# Reshaping a nanobody against an RNase H type-1 domain

The target was an RNase H type-1 domain-containing protein, and the sequence used may represent just one domain of it. The site was a patch where a largely hydrophobic stretch of beta strands meets neighbouring helices and loops.

Target sequence: MIKVYIDASTKGNPGPSGGGILIIHENKQEQLTVPLSDGSNHQAEFEVFLKTLEILKEKGWVNETILCYSDSKVLVSTIDKNHTNNESFSSLLYEIQQLLAQFHLLILQWIPESKNKGADNLARQALQKQLNP

The binder was a nanobody (VHH) of 120 residues.

Starting sequence: EVQLVESGGGLVQAGGSLRLSCAASGFTADFPAETWYRQAPGKEREWVAAILQFDRTKYADSVKGRFTISRDNSKNTVYLQMNSLKPEDTAVYYCNVFVRDPDDPFDLYWGQGTQVTVSS

A model of the two together, with the target as the first chain:
């Protein structure tokens, strides 16, 4: 069982973005900051999820049960419905779908922002790195 | 409290079919995923199949094309149709569910299992 918390932080809308990824595996935490592309705050949430899937695959955990948490209702509802009419998400959703097909069981759940503070802090750190390289 | 009861196991000859049922009670929850696992004697528990939101299904490579997972929400029941059974499918089959809860985001409930035995 692996728990993952994700969040993105964007300056402006659209603007520079950074991603935070908190992984809990066997009671150990791994805290990650990742650069994201410039875009809207919603696009940043999709991109941090995509990068999370890439990282989990690289770690060799595609056969694990994974609970992934996001405070983005747009991301969670789009993944649950497995489609979007929004052109700005369609390319990211396609890439996410290709990666998700390789995972045995990954569940993306919505949580309130107050329950996602660790990933939020990491996302803010990632954004600061983008702003002050 | 969620309670799960598996049924439909038994002895079957190779090439035969069985349909397993997993009946859930004690709730009116929205399940983001309902899954089947199996465990053969002396082996680790192995993931078999899952049914996700909007009836998206996933299968282990060893059962693709032979097993079909489905659900009937009116009966709160998940099914595993197992066709073209092989001796290697012999195991205790377990269902489980994840419960969506933002305050306690992990409640994994397991059934007690049903034995499937495939003779050659």
């Amino acid at each position: 069982m692996i728990k993952v918390y994700i969040d993105a932080s964007t300056k402006g809308n659209p603007g520079p973005s950074g991603g935070g990824i908190l992984i809990i595996h066997e009671n150990k935490q791994e805290q990650l900051t990742v650069p994201l592309s410039d875009g809207s705050n919603h696009q940043a949430e999709f991109e941090v999820f995509l990068k999370t899937l890439e990282i989990l695959k690289e770690k060799g955990w595609v056969n694990e049960t994974i609970l992934c948490y996001s405070d983005s209702k747009v991301l969670v509802s789009t993944i649950d419905k497995n489609h979007t009419n929004n052109e700005s998400f369609s390319s990211l959703l396609y890439e996410i779908q290709q990666l998700l097909a390789q995972f045995h069981l990954l569940i993306l759940q919505w949580i309130p922002e107050s329950k996602n503070k660790g990933a939020d802090n990491l996302a803010r750190q990632a954004l600061q790195k983008q702003l002050n390289p | 409290e969620v309670q799960l009861v598996e049924s439909g196991g038994g002895l079957v000859q190779a090439g035969g079919s069985l349909r397993l049922s997993c009946a859930a009670s004690g709730f009116t929850a929205d399940f983001p995923a309902e899954t089947w696992y199996r465990q053969a004697p002396g082996k680790e528990r192995e993931w078999v199949a899952a049914i996700l939101q909007f009836d998206r299904t996933k299968y282990a490579d060893s059962v693709k094309g032979r097993f079909t997972i489905s659900r009937d929400n009116s009966k709160n029941t998940v099914y595993l149709q197992m066709n073209s059974l092989k001796p290697e499918d012999t195991a205790v089959y377990y269902c489980n569910v994840f419960v969506r809860d933002p305050d306690d985001p992990f409640d994994l409930y397991w059934g007690q299992g049903t034995q499937v035995t495939v003779s050659s």

All structures and binding effects described here were predicted by computation, and none was measured. Residues are numbered sequentially along each chain, without an antibody numbering scheme.

In the starting model, target I107 lay against binder P32 and A33 from CDR1 and F98 from CDR3. CDR2 reached target D80 and N82 and the backbone of target L100 and F103, while the framework met target T65 and H104. A script chose the replacements, and each variant was built on the running best and compared with it.

## F98I

Replacing F98 in CDR3 with isoleucine gave a variant that ranked better. The phenylalanine had rested against target T65, L67, L105 and I107. Isoleucine kept the hydrophobic partners and let go of the polar threonine, while binder L108 picked up a contact with target M1. A smaller aliphatic side chain may simply have fitted this surface more comfortably than a ring. F98I was carried forward.

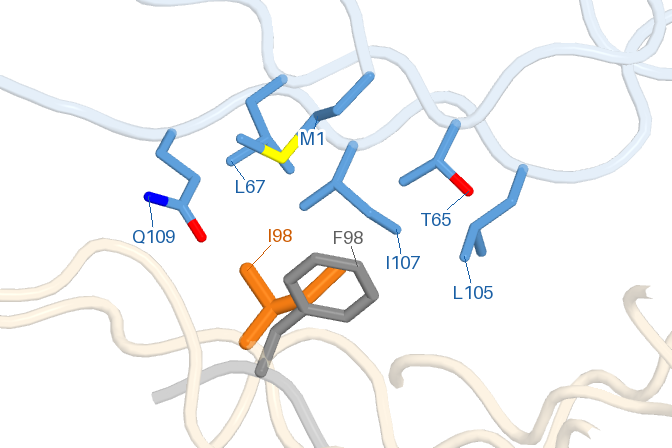
F98I beside target T65, L67, L105 and I107, with the old side chain in gray, the new one in orange and target residues in blue. Each close-up shows one of several predicted models, with close polar atoms joined by dashes; the description keeps to bonds found in a majority of the models.

## F31R

With F31R in CDR1, the ranking stayed about the same. Neither phenylalanine nor arginine made lasting contact with the target, which may be why such a large chemical change mattered so little. Elsewhere, binder R100 gained a hydrogen bond to the backbone of target L108, and binder R56 lost its bond to the backbone of target I79. The replacement was not kept.

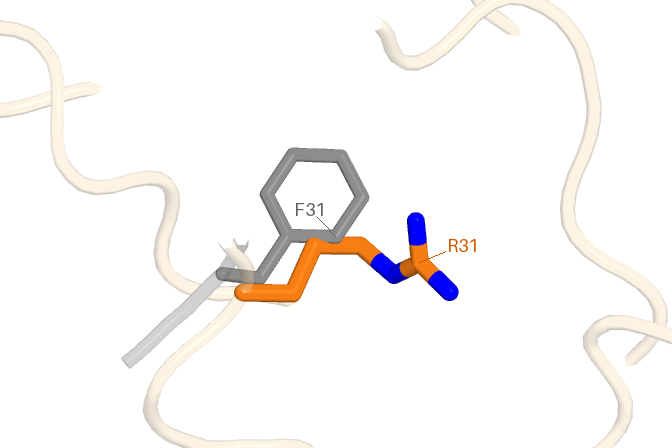
F31R, with no target residue near enough to be drawn.

## F31R/Q53T/R100I

This variant changed a residue in each CDR, F31R/Q53T/R100I, and ranked far worse. In the running best, binder Q53 lay against target D80 and binder R100 formed a salt bridge with it. The variant could not be placed reliably on the target, so its contacts are unknown. Disturbing these partners of D80 together may have been costly, but no single replacement can be blamed. The running best stood.

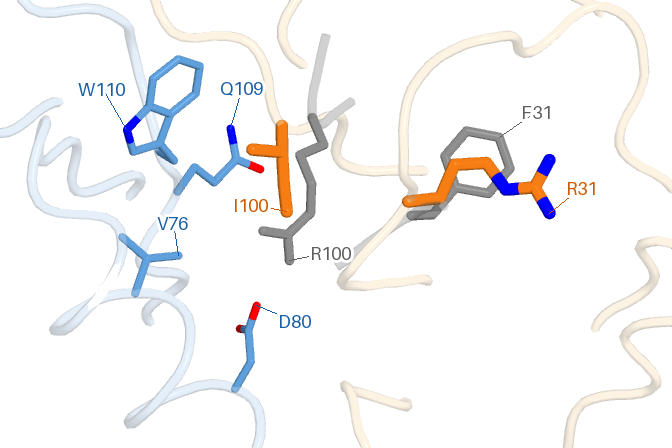
R100I and F31R laid onto the earlier design's pose, with target V76, D80, Q109 and W110.

## Q53E/R100Y/P102Y

The combination Q53E/R100Y/P102Y ranked far worse and was dropped. No dependable binding arrangement emerged. Judging from the old contacts, binder E53 would have put a negative charge beside target D80 just as R100Y removed the positive charge paired with it. P102Y also replaced a loop-stiffening proline that had touched target P112. Charge repulsion and an altered CDR3 shape are both plausible causes.

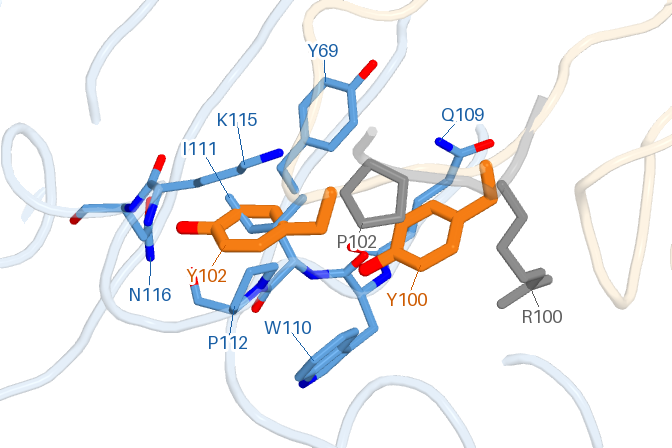
P102Y and R100Y laid onto the earlier design's pose, near target Y69, Q109, W110, P112 and K115.

## K58L

On its own, K58L in CDR2 made the design rank far worse. The lysine had donated hydrogen bonds to the backbone of target L100 and F103, where a helix gives way to a loop. A leucine side chain cannot do that, and the variant had no trustworthy placement on the target. The likely lesson is that these backbone carbonyls need a polar partner. The running best kept its lysine.

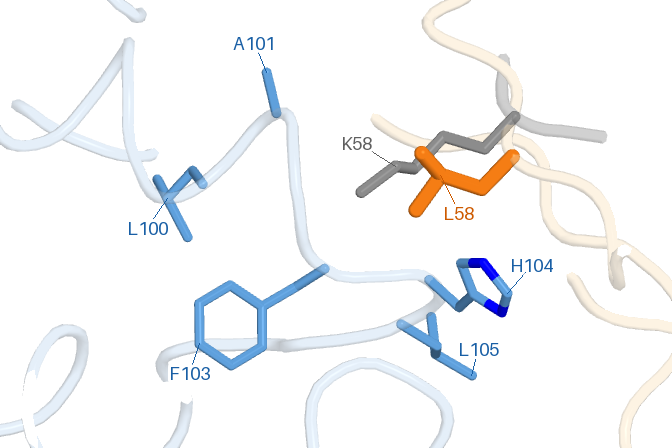
K58L beside target L100, A101, F103, H104 and L105.

## L52I/T57K/K58N

The CDR2 replacements L52I/T57K/K58N together ranked better. Binder N58 preserved the hydrogen bonds to the backbone of target L100 and F103, suggesting that this position needed a donor more than a positive charge. Binder I52 settled against target L105, whereas leucine had only grazed target L105 and I107. Position 57 had no consistent partner before or after.

The nanobody also shifted on the target. Binder Q53 and R56 gained hydrogen bonds to the backbone of target L108 and L106, respectively, and R56 came to lie against target L100. In exchange, binder Y37 lost its bond to target T65, R56 left the backbone of target I79, and binder I98 moved off target L67. Closer engagement of the strand's backbone may explain the gain, though the credit belongs to the set. This became the running best.

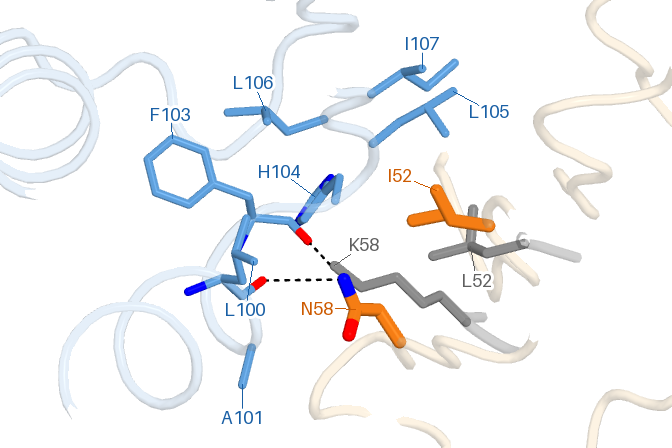
K58N and L52I with target L100, F103, H104, L105, L106 and I107.

## R100I

Tried alone, R100I in CDR3 ranked about level with the running best. At this stage the arginine lay against target Q109 and hydrogen-bonded to it, with no salt bridge to target D80. Isoleucine gave up the hydrogen bond but still touched Q109 and added target L67 and I107. Binder D103 also gained a salt bridge with target K115. The gains and losses apparently balanced, and arginine stayed.

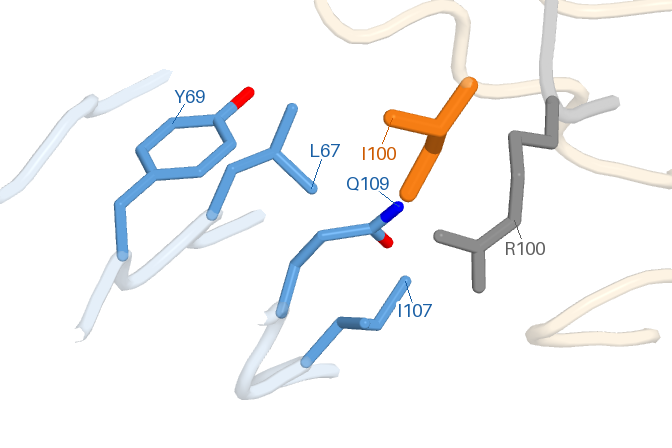
R100I with target L67, Y69, I107 and Q109.

## A33D/R56E/L108G

A variant carrying A33D/R56E/L108G ranked far worse and was discarded. Its position on the target was too uncertain to read contacts from. Binder A33 had sat against target I107, an unwelcoming neighbour for a charged aspartate. Binder R56 had touched target L100 and bonded to the backbone of target L106, a donor role that glutamate cannot fill. Binder L108 had no stable contact by then, although glycine could have loosened CDR3. Any of these may have contributed.

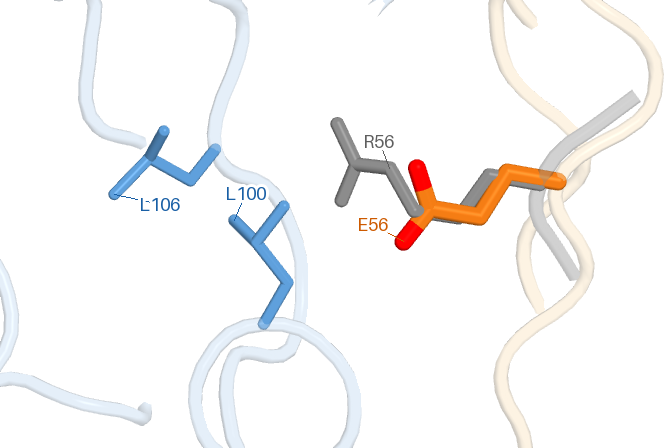
R56E laid onto the earlier design's pose, with target L100 and L106.

## F31R

F31R was tried again, now alongside the altered CDR2, and left the ranking essentially unchanged. As before, neither side chain at binder position 31 engaged the target in a sustained way. Phenylalanine remained in the running best.

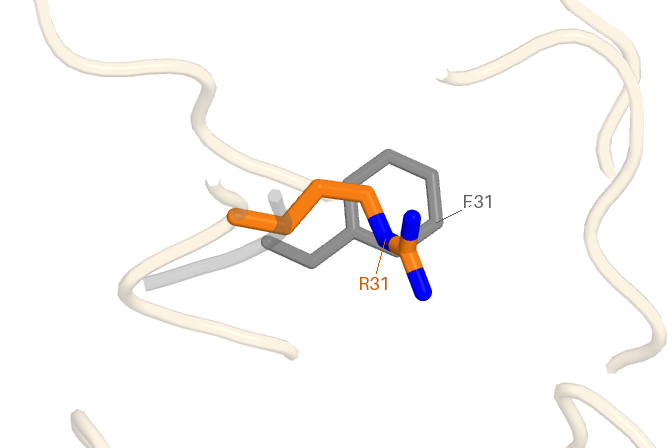
F31R in CDR1, with no target residue within drawing distance.

## D55H

The CDR2 replacement D55H ranked better. Aspartate had found no regular partner, but histidine hydrogen-bonded to the backbone of target I79 and leaned on target N82. Binder Q53 gained contact with target I79 and binder R100 bonded to the backbone of target L108, while binder N58 lost its bond to target L100.

Histidine can donate a hydrogen bond to a carbonyl, which a charged aspartate side chain cannot. That ability, perhaps with the removal of a negative charge near target D80, probably helped. D55H joined the running best.

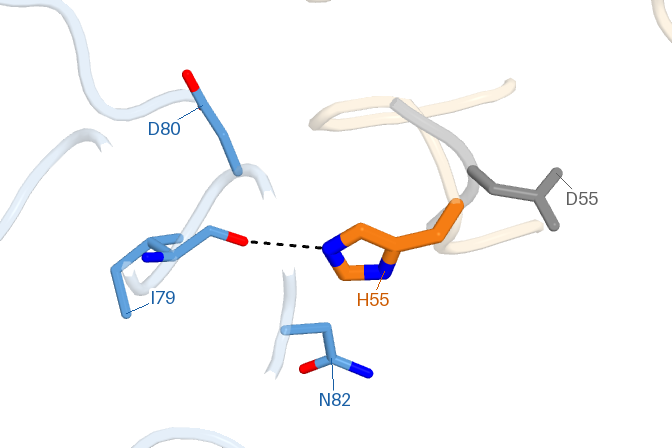
D55H beside target I79, D80 and N82.

## F31R/D107E

Pairing F31R in CDR1 with D107E in CDR3 produced a better ranking. Neither position held on to the target before or after, so direct contacts do not explain the result. The differences lay elsewhere in CDR3: the backbone of binder P102 gained a hydrogen bond to target K115, and binder F106 gained target Y69 while losing target M1.

A small adjustment of the loop may have been responsible. F31R alone had been neutral in earlier designs, but D107E was never tested separately, so their shares are unknown. Both were carried forward.

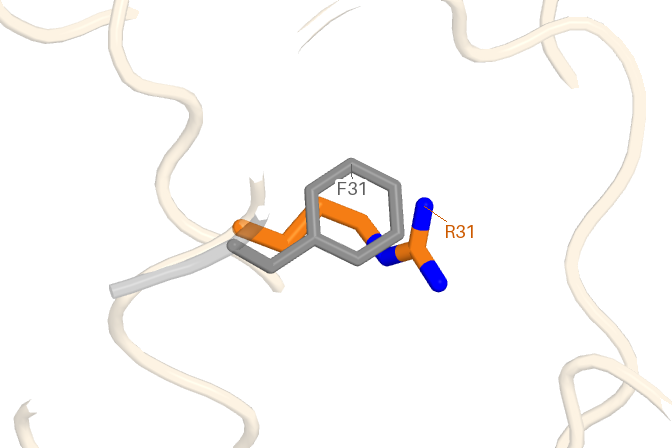
F31R from the F31R/D107E variant, with no target residue close enough to show.

## A33V

The CDR1 replacement A33V ranked far worse. Valine still touched target I107, as alanine had, but other contacts fell away: binder P32 with target I107, binder Q53 with target I79, and binder F54 with target D80. This pattern suggests a tight space in which a branched side chain pushed the neighbouring loops off the surface. Alanine was retained.

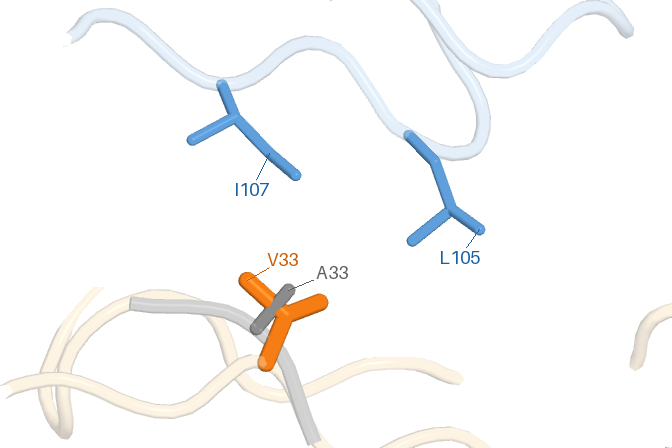
A33V beside target L105 and I107.

## V99A

Shortening V99 in CDR3 to alanine made no real difference to the ranking. Valine had only brushed target Q109, and alanine had no persistent contact, so there was probably little to lose at the interface. The running best kept valine.

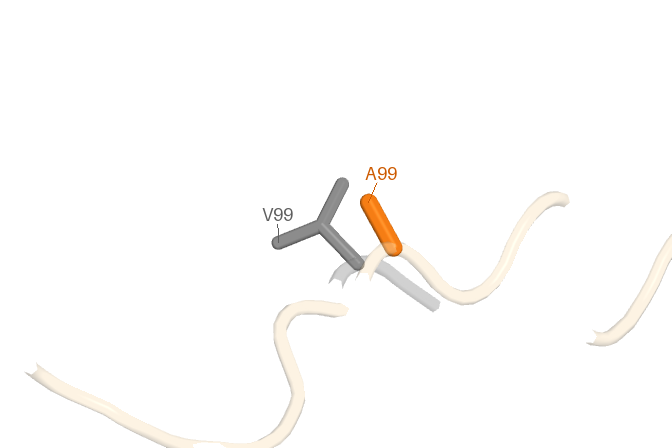
V99A, with no target residue near enough to appear.

## F54Y/P102D

The variant F54Y/P102D ranked worse. In CDR2, binder F54 had rested against target D80, which tyrosine scarcely reached. In CDR3, the backbone hydrogen bond from binder position 102 to target K115 disappeared. Binder Q53 also traded target I79 for target I107. Proline may have held the backbone in a shape suited to K115, but its loss cannot be separated from the change at position 54. Neither replacement was kept.

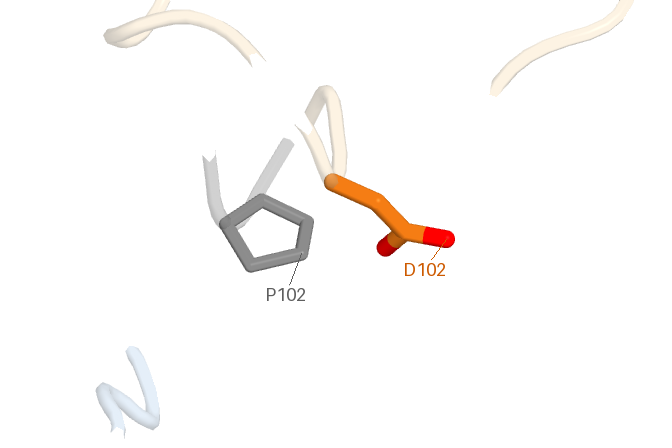
P102D, with no target residue close enough to be included.

## R100I

When R100I was applied to the current running best, it ranked worse and was set aside. Here the arginine formed a salt bridge with target D80, hydrogen-bonded to target Q109 and the backbone of target L108, and lay along Q109. Isoleucine touched target L67 and I107 instead. Binder F106 regained target M1, but binder Q53 lost its packing against target I79 and L108, and binder F54 came away from target D80.

The same replacement had been neutral when arginine engaged only Q109. Its cost seems to have depended on how much of a polar network the arginine supported.

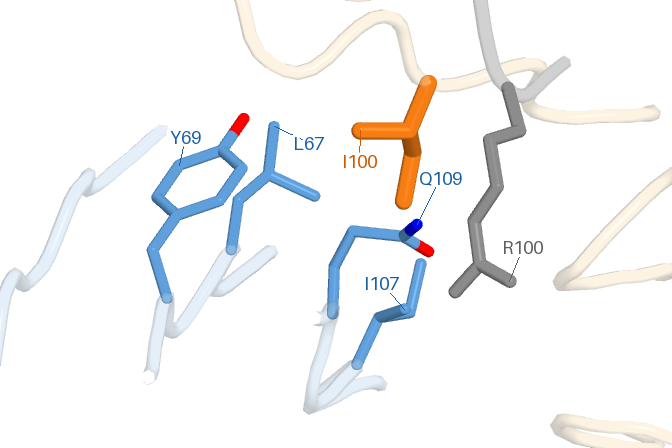
R100I with target L67, Y69, I107 and Q109, the old binder laid onto the new pose.

## The resulting design

The best design overall carried F31R/L52I/D55H/T57K/K58N/F98I/D107E. It ranked far better than the starting nanobody, and its interface was predicted with moderate confidence.

Final sequence: EVQLVESGGGLVQAGGSLRLSCAASGFTADRPAETWYRQAPGKEREWVAAIIQFHRKNYADSVKGRFTISRDNSKNTVYLQMNSLKPEDTAVYYCNVIVRDPDDPFELYWGQGTQVTVSS

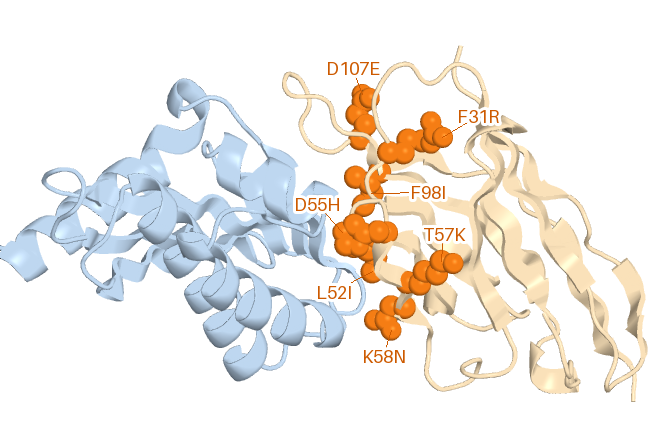
The whole final complex, with the target in pale blue, the binder in pale orange and side chains that differ from the start as orange spheres.

## What this target wants from a binder

The predictions favored a close hydrophobic fit over target L105 and I107, supplied by binder P32, A33, I52 and I98. Binder P105 and F106 extended that cover to target Y69. Extra bulk was no advantage: isoleucine outranked phenylalanine at binder position 98, and alanine far outranked valine at 33.

Around that patch, the models favored side chains that donate hydrogen bonds to the target's backbone. Binder Q53, H55, R56 and N58 reached target L108, I79, L106 and F103, respectively. Arginine was preferred at binder position 100 once it linked target D80, L108 and Q109. Binder F54 and P102, facing target D80 and K115, did better left alone than replaced together.

For predicted binding, the clearest things to avoid were a larger side chain at binder position 33 and a nonpolar one at 58. Acidic residues at binder positions 33, 53, 56 and 102 also appeared only in variants that ranked worse, though always with other replacements, so that warning is less certain.